# Mutating an antibody Fv against a Methylobacterium DUF4102 domain-containing protein

Target, a DUF4102 domain-containing protein from Methylobacterium: MSLLNPTAALARAVAGVAAQGFVVVARNTRGDSVYLKPDGCTYALRISNHARTPKQRKNHPDAITSLVIRASTGPAQVDALVETALRNFAGERRKREGDRGGKNDEPAVP

Starting Fv, numbered sequentially along each chain: VH: QVQLVESGAEVKKPGSSVKVSCKASGGTFKKYTYSWVRQAPGRGLEWMGRFSPRFGILNYAQNFPGRVTITADKSTSTVYMELRSLTSDDTAVYYCARTYLFHRFDVWGQGTMVTVSS VL: AIRMTQSPSTLSASVGDRVTITCRASQTLDYYLAWYQQKPGKAPKLLIYDTSTLQSGVPSRFSGSGSGTEFTLTISSLQPDDFATYYCQQGSESAGVTFGQGTRLEIK

Predicted starting complex, target first:
């Protein structure tokens, strides 16, 4: 499989996260930083072609995980990066919600 | 071996509801996303909604406003779909289907025929 | 919602023929496309994902291509097992999934 350029790799990563039921809640003007949230969640996952700046941290304090894809990247590697980002997000979310309660506070299925 | 096994066929009256089950085996339940897709006789495929167990996320198709509820039981690795206020237009085969990261359904249940007639 | 329109709706062909089925999206897709084969009384079977990648166990006579709003499924030399209905499917970056209306491939 050929490498995806950074723009295409970003689009693939966004699609992978969205397929888990995350919704895009923000993009920067250039469209190369994307913020996604699970429904009803206060925390965001950031996917971008560039590193997070202090201004971006200030503007999006709810982004608790950031996936940065700067280089041309193969599809399988993009998928592995997405899986890692989803795992990290779940862990960071659990840590912050755990300060208020227990480890068993995963979102309940209705 | 990965399998999705659905509950048996149902015959329902208009105005009632139906609940179809889908038991997943051969994998980690929380690793995958589960969708419901239906097919009326002689018609195409219609996505109804999805459940993502990792985050407890539910998304519903807009074609079924307020009529679909998807639930799950993690202890039995089972996903459920309930469709309320049935009409004859809801006569269809109801499939559960699984994805990993993307909307590509590589594993399907055998389908559950629901017939709505008076 | 993104509408997916397949053409033709029905296609008659003979064993050995090359056939092409087209899927057109109502807007440019940010997400790659999948193709499914379905035989009567059976669940759909994934053939192709990410527009052109063959699912494991799918014969190499199947191929997919396209971008933007237009996508194709090609069978280079039809076999008897290929007479079925074919569906395209998109998943956008939003939570929605849409299938094409289907193309029934019949023996001539």
């Amino acid at each position: 499989m050929s490498l995806l350029n950074p723009t295409a790799a970003l689009a693939r990563a966004v699609a992978g996260v969205a397929a888990q039921g995350f919704v895009v809640v923000a993009r920067n003007t250039r469209g190369d930083s994307v913020y996604l949230k699970p429904d009803g969640c206060t925390y965001a996952l950031r996917i971008s072609n560039h590193a997070r700046t202090p201004k971006q941290r200030k503007n999006h304090p709810d982004a608790i995980t950031s996936l940065v894809i700067r280089a041309s990247t193969g599809p399988a590697q993009v998928d592995a990066l997405v899986e890692t980002a989803l795992r990290n997000f779940a862990g960071e979310r659990r840590k912050r919600e755990g300060d208020r309660g227990g480890k068993n506070d995963e979102p309940a299925v209705p | 071996q990965v399998q999705l096994v659905e509950s048996g066929a149902e015959v329902k009256k208009p105005g009632s509801s139906v609940k179809v089950s889908c038991k997943a085996s051969g994998g980690t339940f929380k690793k995958y996303t589960y969708s419901w897709v239906r097919q009326a006789p002689g018609r195409g495929l219609e996505w109804m909604g999805r459940f993502s167990p990792r985050f407890g996320i539910l998304n519903y198709a807009q074609n079924f406003p307020g009529r679909v509820t998807i639930t799950a039981d993690k202890s039995t690795s089972t996903v459920y779909m309930e469709l309320r206020s049935l009409t004859s237009d809801d006569t269809a085969v109801y499939y559960c289907a699984r994805t990993y990261l993307f909307h590509r359904f590589d594993v399907w249940g055998q389908g559950t025929m629901v017939t709505v007639s008076s | 919602a993104i509408r997916m329109t397949q053409s033709p709706s029905t296609l008659s062909a003979s064993v050995g023929d090359r056939v092409t089925i087209t899927c057109r999206a109502s807007q440019t897709l940010d997400y790659y496309l999948a193709w499914y084969q379905q035989k009567p009384g059976k669940a759909p079977k994934l053939l192709i994902y990410d527009t052109s990648t063959l699912q494991s166990g799918v014969p190499s006579r199947f191929s997919g291509s396209g971008s933007g709003t237009e996508f194709t499924l090609t069978i280079s030399s039809l076999q008897p097992d290929d007479f079925a209905t074919y569906y395209c499917q998109q998943g956008s970056e939003s939570a929605g999934v849409t299938f094409g209306q289907g193309t029934r491939l019949e023996i001539k």

Every structure here, and every gain, loss or tie in binding, is computed rather than measured.

## 1. VH I57V + VL Y31F + VL Y32T

VH Ile57 rests against target Gly21, Phe22 and Pro38; VL Tyr31 meets target Ala15, and VL Tyr32 grazes target Arg12. Predicted binding is about the same, so the starting design stays. In a shifted pose, VH Val57 loses target Phe22, VL Phe31 adds target Arg12, and VL Thr32 makes no lasting contact. These changes may cancel out.

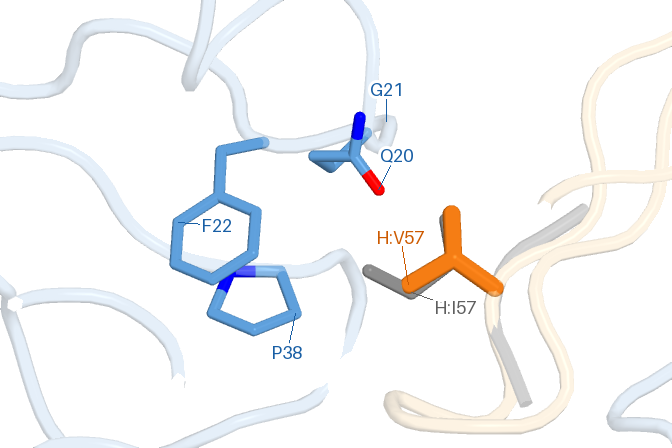
VH I57V, with the old side chain gray, the new one orange, and target Gly21, Phe22 and Pro38 blue. Throughout, dashed lines are the polar contacts of just the one model drawn; a bond that most other predictions lack is treated as absent in the text.

## 2. VH Y100E + VH F102D + VL Y32E

In CDR-H3, VH Tyr100 hydrogen-bonds to target Gln20 and Glu83, while VH Phe102 covers target Arg12, Ala15, Gly16 and Asp79. VL Tyr32 brushes target Arg12. The candidate is expected to be a much weaker binder. No reliable pose emerges; plausibly, target Asp79 and Glu83 repel the added carboxylates.

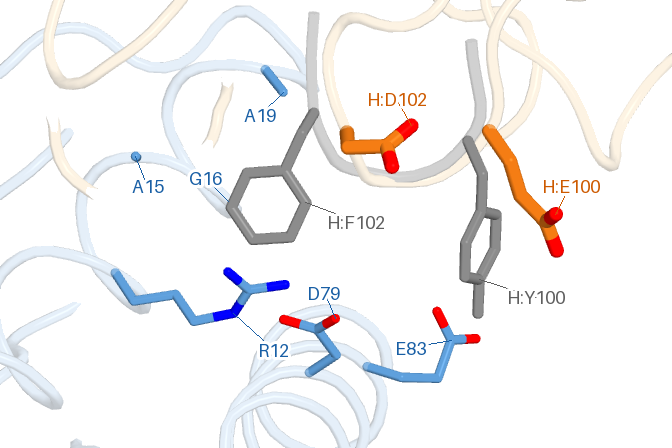
VH Y100E + VH F102D with target Arg12, Asp79 and Glu83.

## 3. VH S52R + VH F55W

In CDR-H2, VH Ser52 hydrogen-bonds to the target's Gln20 backbone, and VH Phe55 nestles among target Phe22, Leu86, Phe89 and Ala90. The pair comes out far behind in the prediction. The pose moves, and although VH Arg52 bonds to target Gln20, VH Trp55 misses both target phenylalanines. The added bulk probably fits poorly.

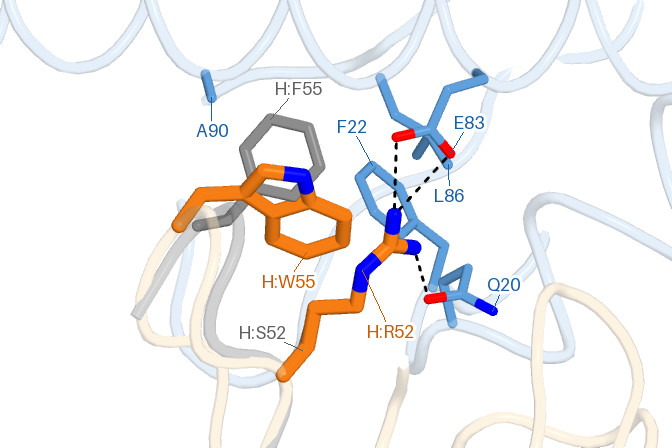
VH S52R + VH F55W near target Gln20, Phe22 and Leu86, with the old binder overlaid on the new pose.

## 4. VH Y100F + VH F102D + VL Y32E

This repeats candidate 2, except that VH Tyr100 keeps its ring and sheds only the hydroxyl that bonds to target Glu83. Predicted binding is again far weaker than for the starting design. No dependable pose forms, suggesting that the two acidic mutations are poorly tolerated even with that ring present.

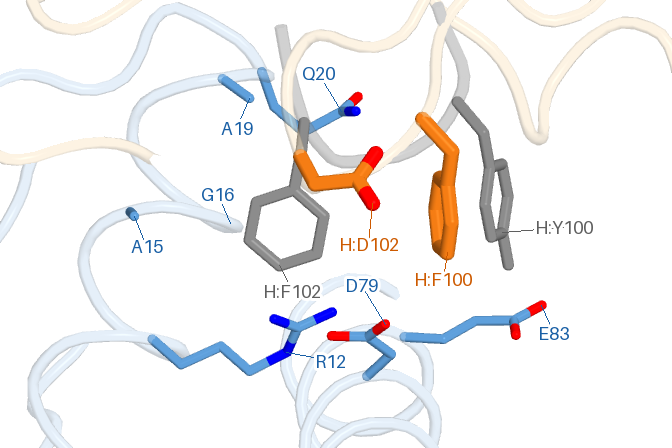
VH Y100F + VH F102D with target Gln20, Asp79 and Glu83.

## 5. VL Y32Q + VL G91L

VL Tyr32 only skims target Arg12, and VL Gly91 in CDR-L3 has no stable contact. The candidate outperforms in silico and becomes the best design so far. VL Gln32 remains marginal, but VL Leu91 reaches target Ala19, while VH Asn59 and VL Ala95 engage target Gly21. Leucine may fill empty space beside the small, nonpolar alanine, though neither mutation is tested alone.

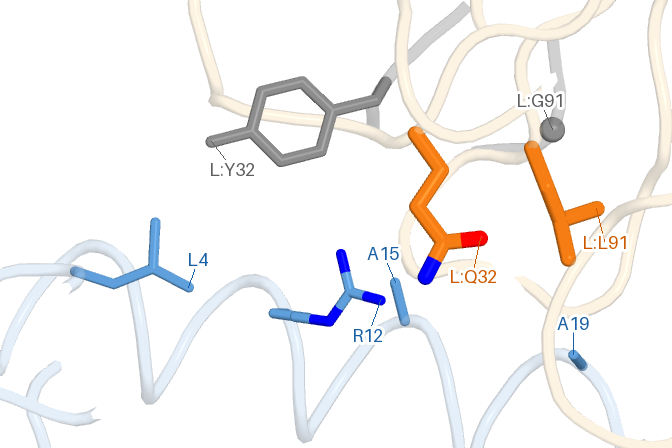
VL Y32Q + VL G91L with target Arg12, Ala15 and Ala19.

## 6. VH R50W + VH F51R

VH Arg50 hydrogen-bonds to the target's Ala19 backbone, and VH Phe51 lies against target Pro107. The mutations are predicted to destabilize the complex severely. VH Trp50 touches target Ala19 and Gly21 without that bond, and VH Arg51 merely grazes target Glu106. The pose shifts and the contacts just gained at target Gly21 disappear, which likely adds to the cost.

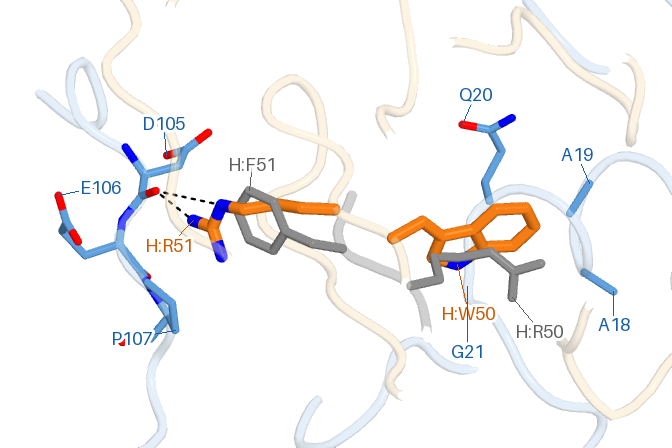
VH R50W + VH F51R with target Ala19, Gly21 and Pro107.

## 7. VH S52A + VH F102L + VH H103K

VH Ser52 now just brushes target Gln20, VH Phe102 spans target Arg12, Ala15, Gly16 and Asp79, and VH His103 meets target Ala19. This candidate underperforms in silico. VH Leu102 retains only target Arg12 and Ala15, VH Lys103 still meets target Ala19, and VH Asn59 releases target Gly21. The thinner interface may be responsible, but no single mutation can be blamed.

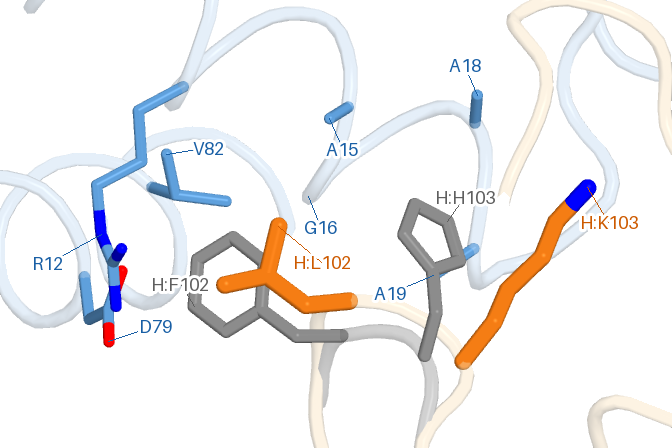
VH F102L + VH H103K with target Ala15, Ala19 and Asp79.

## 8. VH K30N + VH R50S

VH Lys30 has no lasting target contact, whereas VH Arg50 bonds to the backbone of target Ala19. Predicted binding is much weaker. Neither replacement engages the target, the pose changes, and VL Ala95 leaves target Gly21. Together with candidate 6, this suggests that the long, hydrogen-bonding arginine helps position the Fv.

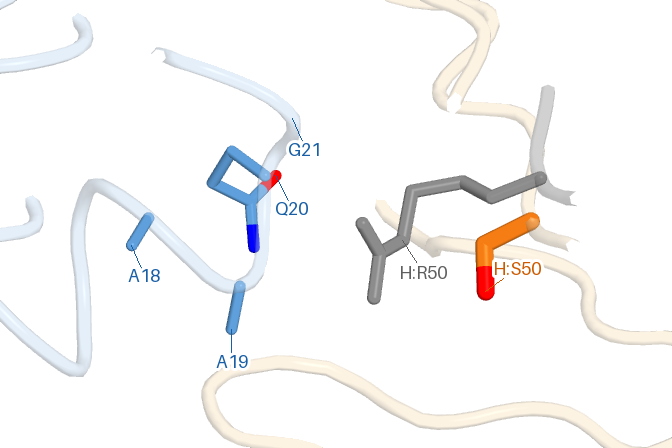
VH R50S with target Ala19, Gln20 and Gly21.

## 9. VH F55Y + VL E93Y

VH Phe55 contacts target Gln20, Phe22, Leu86, Phe89 and Ala90, and its backbone bonds to target Arg93. VL Glu93 forms a salt bridge with target Arg27. The candidate comes out behind in the prediction. VH Tyr55 keeps only target Leu86 and Ala90, and VL Tyr93 trades the bridge for contact with target Val14. Either loss could matter; a hydroxyl may suit the hydrophobic patch poorly.

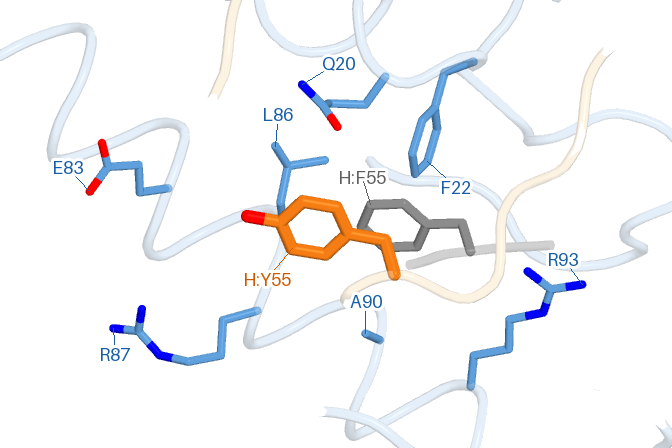
VH F55Y with target Phe22, Leu86 and Ala90.

## 10. VH P53G + VH L101Y + VL A95M

VH Pro53 has no regular target partner, VH Leu101 leans on target Asp79 and Val82, and VL Ala95 touches target Gly21. The result is expected to be a weaker binder. In an altered pose, VH Tyr101 loses target Val82, VL Met95 disengages, and VH Phe102 leaves target Arg12 and Ala15. The larger ring may displace CDR-H3, though glycine could also loosen CDR-H2.

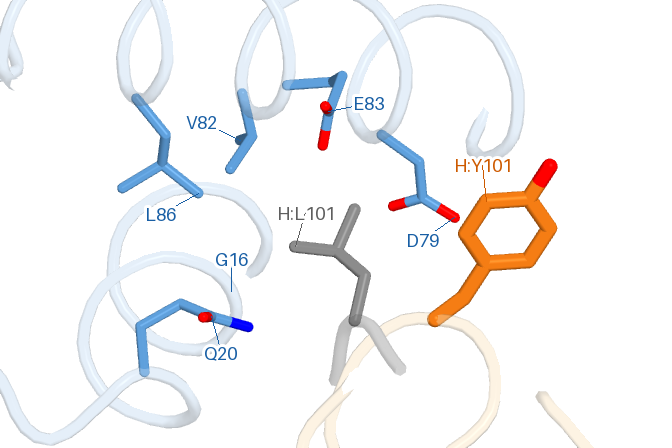
VH L101Y with target Asp79, Val82 and Glu83.

## 11. VH L58A + VH R104G + VL S92D

VH Leu58 grazes target Val109, VL Ser92 grazes target Ala18, and VH Arg104 makes no persistent contact. The combination is predicted to stabilize the complex and is carried forward.

None of the new residues holds the target, but the pose shifts. VH His103 hydrogen-bonds to target Asp79, VH Tyr100 bonds to that residue's backbone, and VH Arg54 reaches target Ala90. Bonds from VH Asn59 to target Gly21 and VH Tyr100 to target Gln20 lapse. The benefit appears indirect, perhaps from CDR-H3 settling differently.

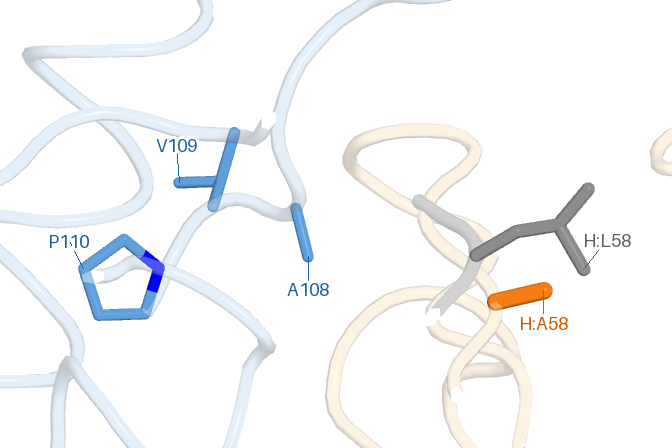
VH L58A with target Ala108, Val109 and Pro110.

## 12. VH F55Y + VH F102A

VH Phe55 occupies the patch around target Phe22, Leu86 and Phe89, while VH Phe102 covers target Arg12, Ala15 and Gly16. The candidate underperforms the best design so far in silico. VH Tyr55 bonds to the target's Leu86 backbone but again misses both phenylalanines. VH Ala102 reaches only target Ala15, and VH Arg54 loses its salt bridge to target Glu83. New hydrogen bonds apparently cannot repay these losses.

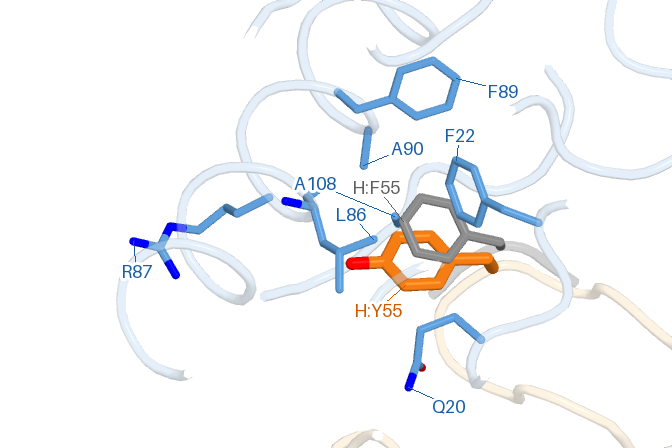
VH F55Y with target Phe22, Leu86 and Phe89.

## 13. VH R54K + VH I57V

VH Arg54 pairs with target Glu83 and lies along target Leu86 and Ala90; VH Ile57 contacts target Gly21, Phe22 and Pro38. Predicted binding is weaker. VH Lys54 keeps the charge without the salt bridge, and VH Val57 exchanges target Phe22 for Asp39. Since I57V was part of a neutral candidate, losing arginine's reach is the likelier cause.

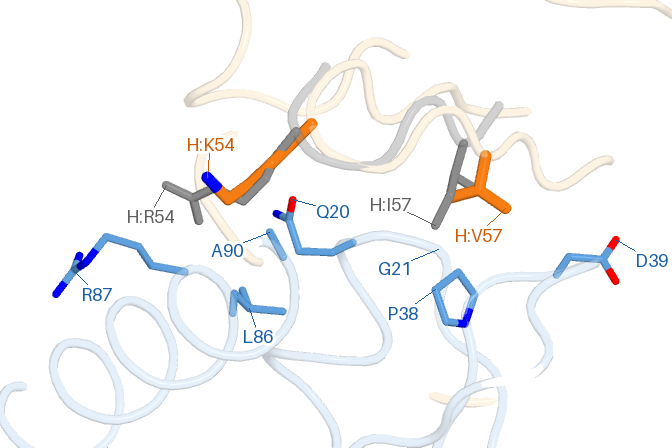
VH R54K + VH I57V with target Pro38, Leu86 and Ala90.

## 14. VH S52N + VH F55K

VH Ser52 hydrogen-bonds to target Gln20, beside the hydrophobic patch that holds VH Phe55. The pair falls far behind in the prediction. There is no trustworthy pose to inspect, but placing a charged lysine among nonpolar side chains is probably costly.

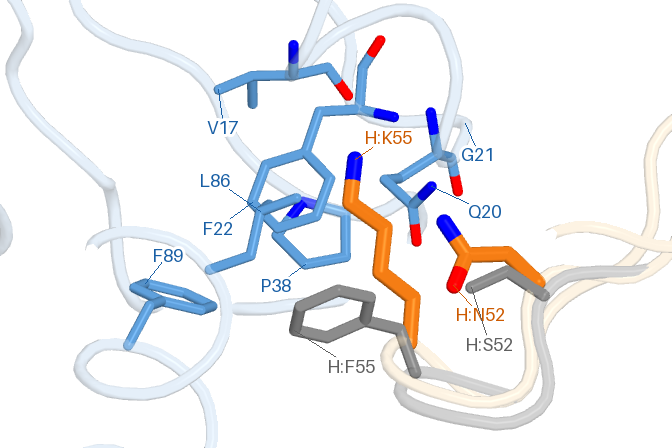
VH S52N + VH F55K overlaid on the earlier pose, with target Gln20, Phe22, Leu86 and Phe89.

## 15. VH F102Y + VL D50Y + VL T53V

VH Phe102 sits over target Arg12, Ala15 and Gly16, VL Asp50 forms a salt bridge with target Arg12, and VL Thr53 skims target Met1. The candidate comes out about level in the prediction and is not kept. VH Tyr102 hydrogen-bonds to target Arg12 and Asp79, while VL Tyr50 simply rests against that arginine. The new bonds may offset the missing bridge.

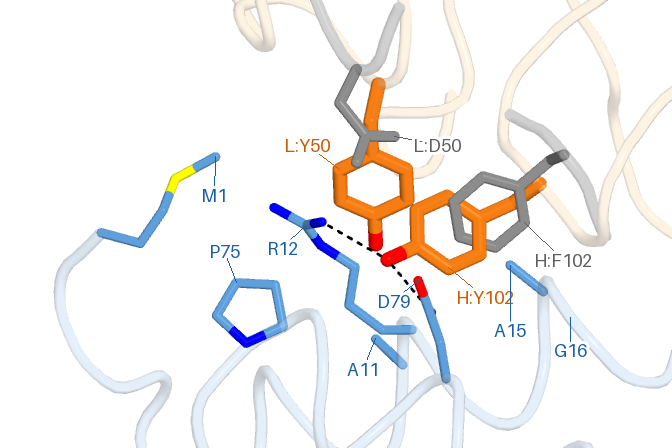
VH F102Y + VL D50Y with target Arg12, Ala15 and Asp79.

## 16. VH H103S + VL Y31S

VH His103 hydrogen-bonds to target Asp79, and VL Tyr31 leans on target Arg12. This candidate is expected to be a far weaker binder. Neither serine keeps a steady contact, presumably because both are too short. The cost cannot be divided between them.

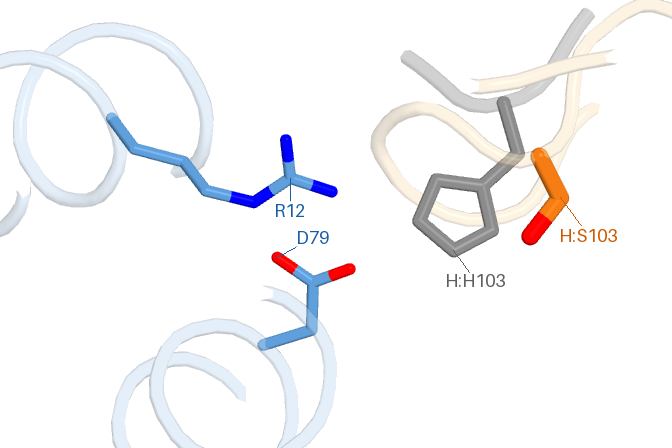
VH H103S with target Arg12 and Asp79.

## 17. VH R54Y + VH Y100R + VH H103R

VH Arg54 bridges to target Glu83, while VH Tyr100 and VH His103 both bond to target Asp79. The mutations are predicted to destabilize the complex greatly. VH Arg100 takes over the salt bridge in a shifted pose, but VH Tyr54 touches only target Ala90 and VH Arg103 disengages. Extra positive charge near these acids seems no substitute for fit.

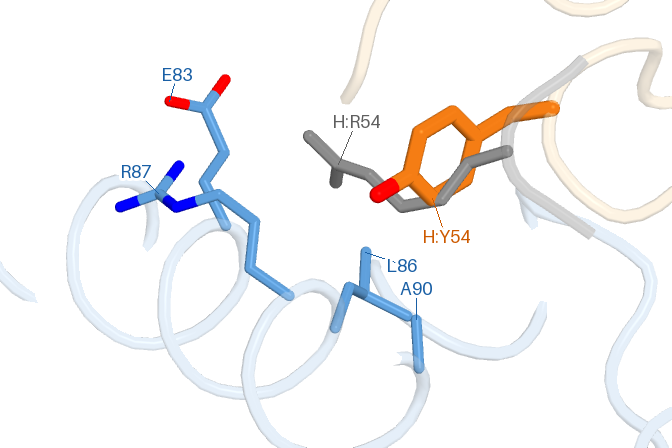
VH R54Y with target Glu83, Leu86 and Ala90.

## 18. VH S52T + VH F102L

VH Ser52 bonds to target Gln20, and VH Phe102 contacts target Arg12, Ala15 and Gly16. The pair comes out ahead in the prediction and is kept. VH Thr52 rests on target Gln20 and bonds to its backbone, VH Leu102 covers target Ala15 and Gly16, and VH Tyr100 loses its bond to target Asp79. These contacts do not clearly explain the gain. F102L also appeared in candidate 7, so the accompanying mutations seem to matter.

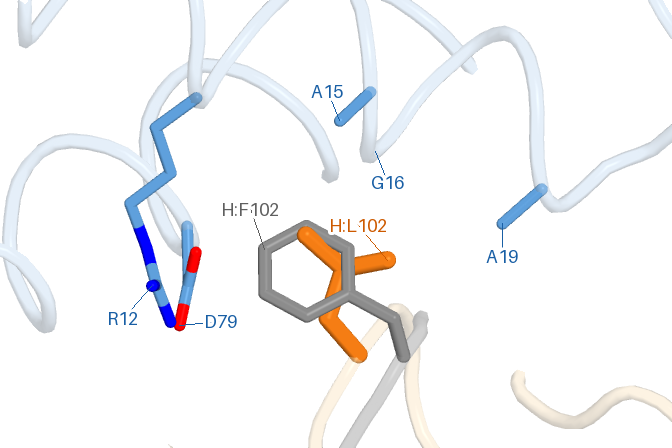
VH F102L with target Arg12, Ala15 and Gly16.

## The final design and what the target wants

Candidate 18 is the overall best: VH: QVQLVESGAEVKKPGSSVKVSCKASGGTFKKYTYSWVRQAPGRGLEWMGRFTPRFGIANYAQNFPGRVTITADKSTSTVYMELRSLTSDDTAVYYCARTYLLHGFDVWGQGTMVTVSS VL: AIRMTQSPSTLSASVGDRVTITCRASQTLDYQLAWYQQKPGKAPKLLIYDTSTLQSGVPSRFSGSGSGTEFTLTISSLQPDDFATYYCQQLDESAGVTFGQGTRLEIK

It carries VH S52T + L58A + F102L + R104G and VL Y32Q + G91L + S92D. Its predicted binding is far stronger than the starting design's, and its interface is modelled with confidence.

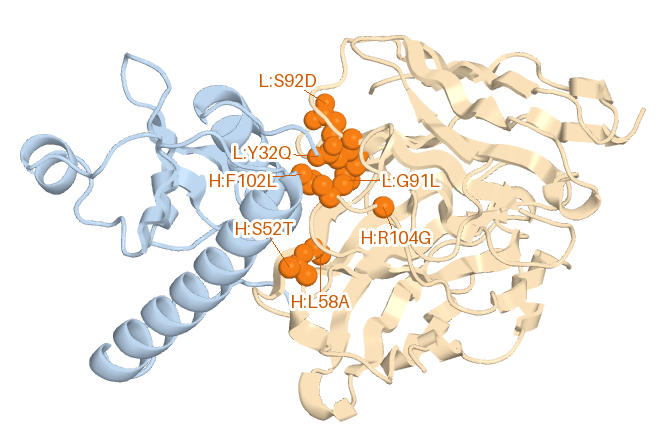
The final complex, with the target pale blue, the Fv pale orange and the mutated side chains as orange spheres.

The predictions favor phenylalanine at VH 55, against target Phe22, Leu86, Phe89 and Ala90. Along the target's Asp79 to Glu83 stretch, they favor VH Arg54 for a salt bridge, VH His103 for a hydrogen bond, and VH Tyr100 and Leu101 for packing.

Around target Ala15 to Gln20, the preferred residues are arginine at VH 50, a small hydroxyl-bearing side chain at VH 52, leucine or an aromatic ring at VH 102, a ring at VL 31 and probably leucine at VL 91. VL Asp50 pairs with target Arg12, though that bridge appears replaceable.

Candidates fare worse in silico with acids at VH 100 or 102, with tyrosine, tryptophan or lysine at VH 55, or with VH Arg50, Arg54 or His103 replaced. Because every candidate combines mutations, these preferences are inferences. Overall, the predictions favor keeping those anchors while adjusting the residues around them.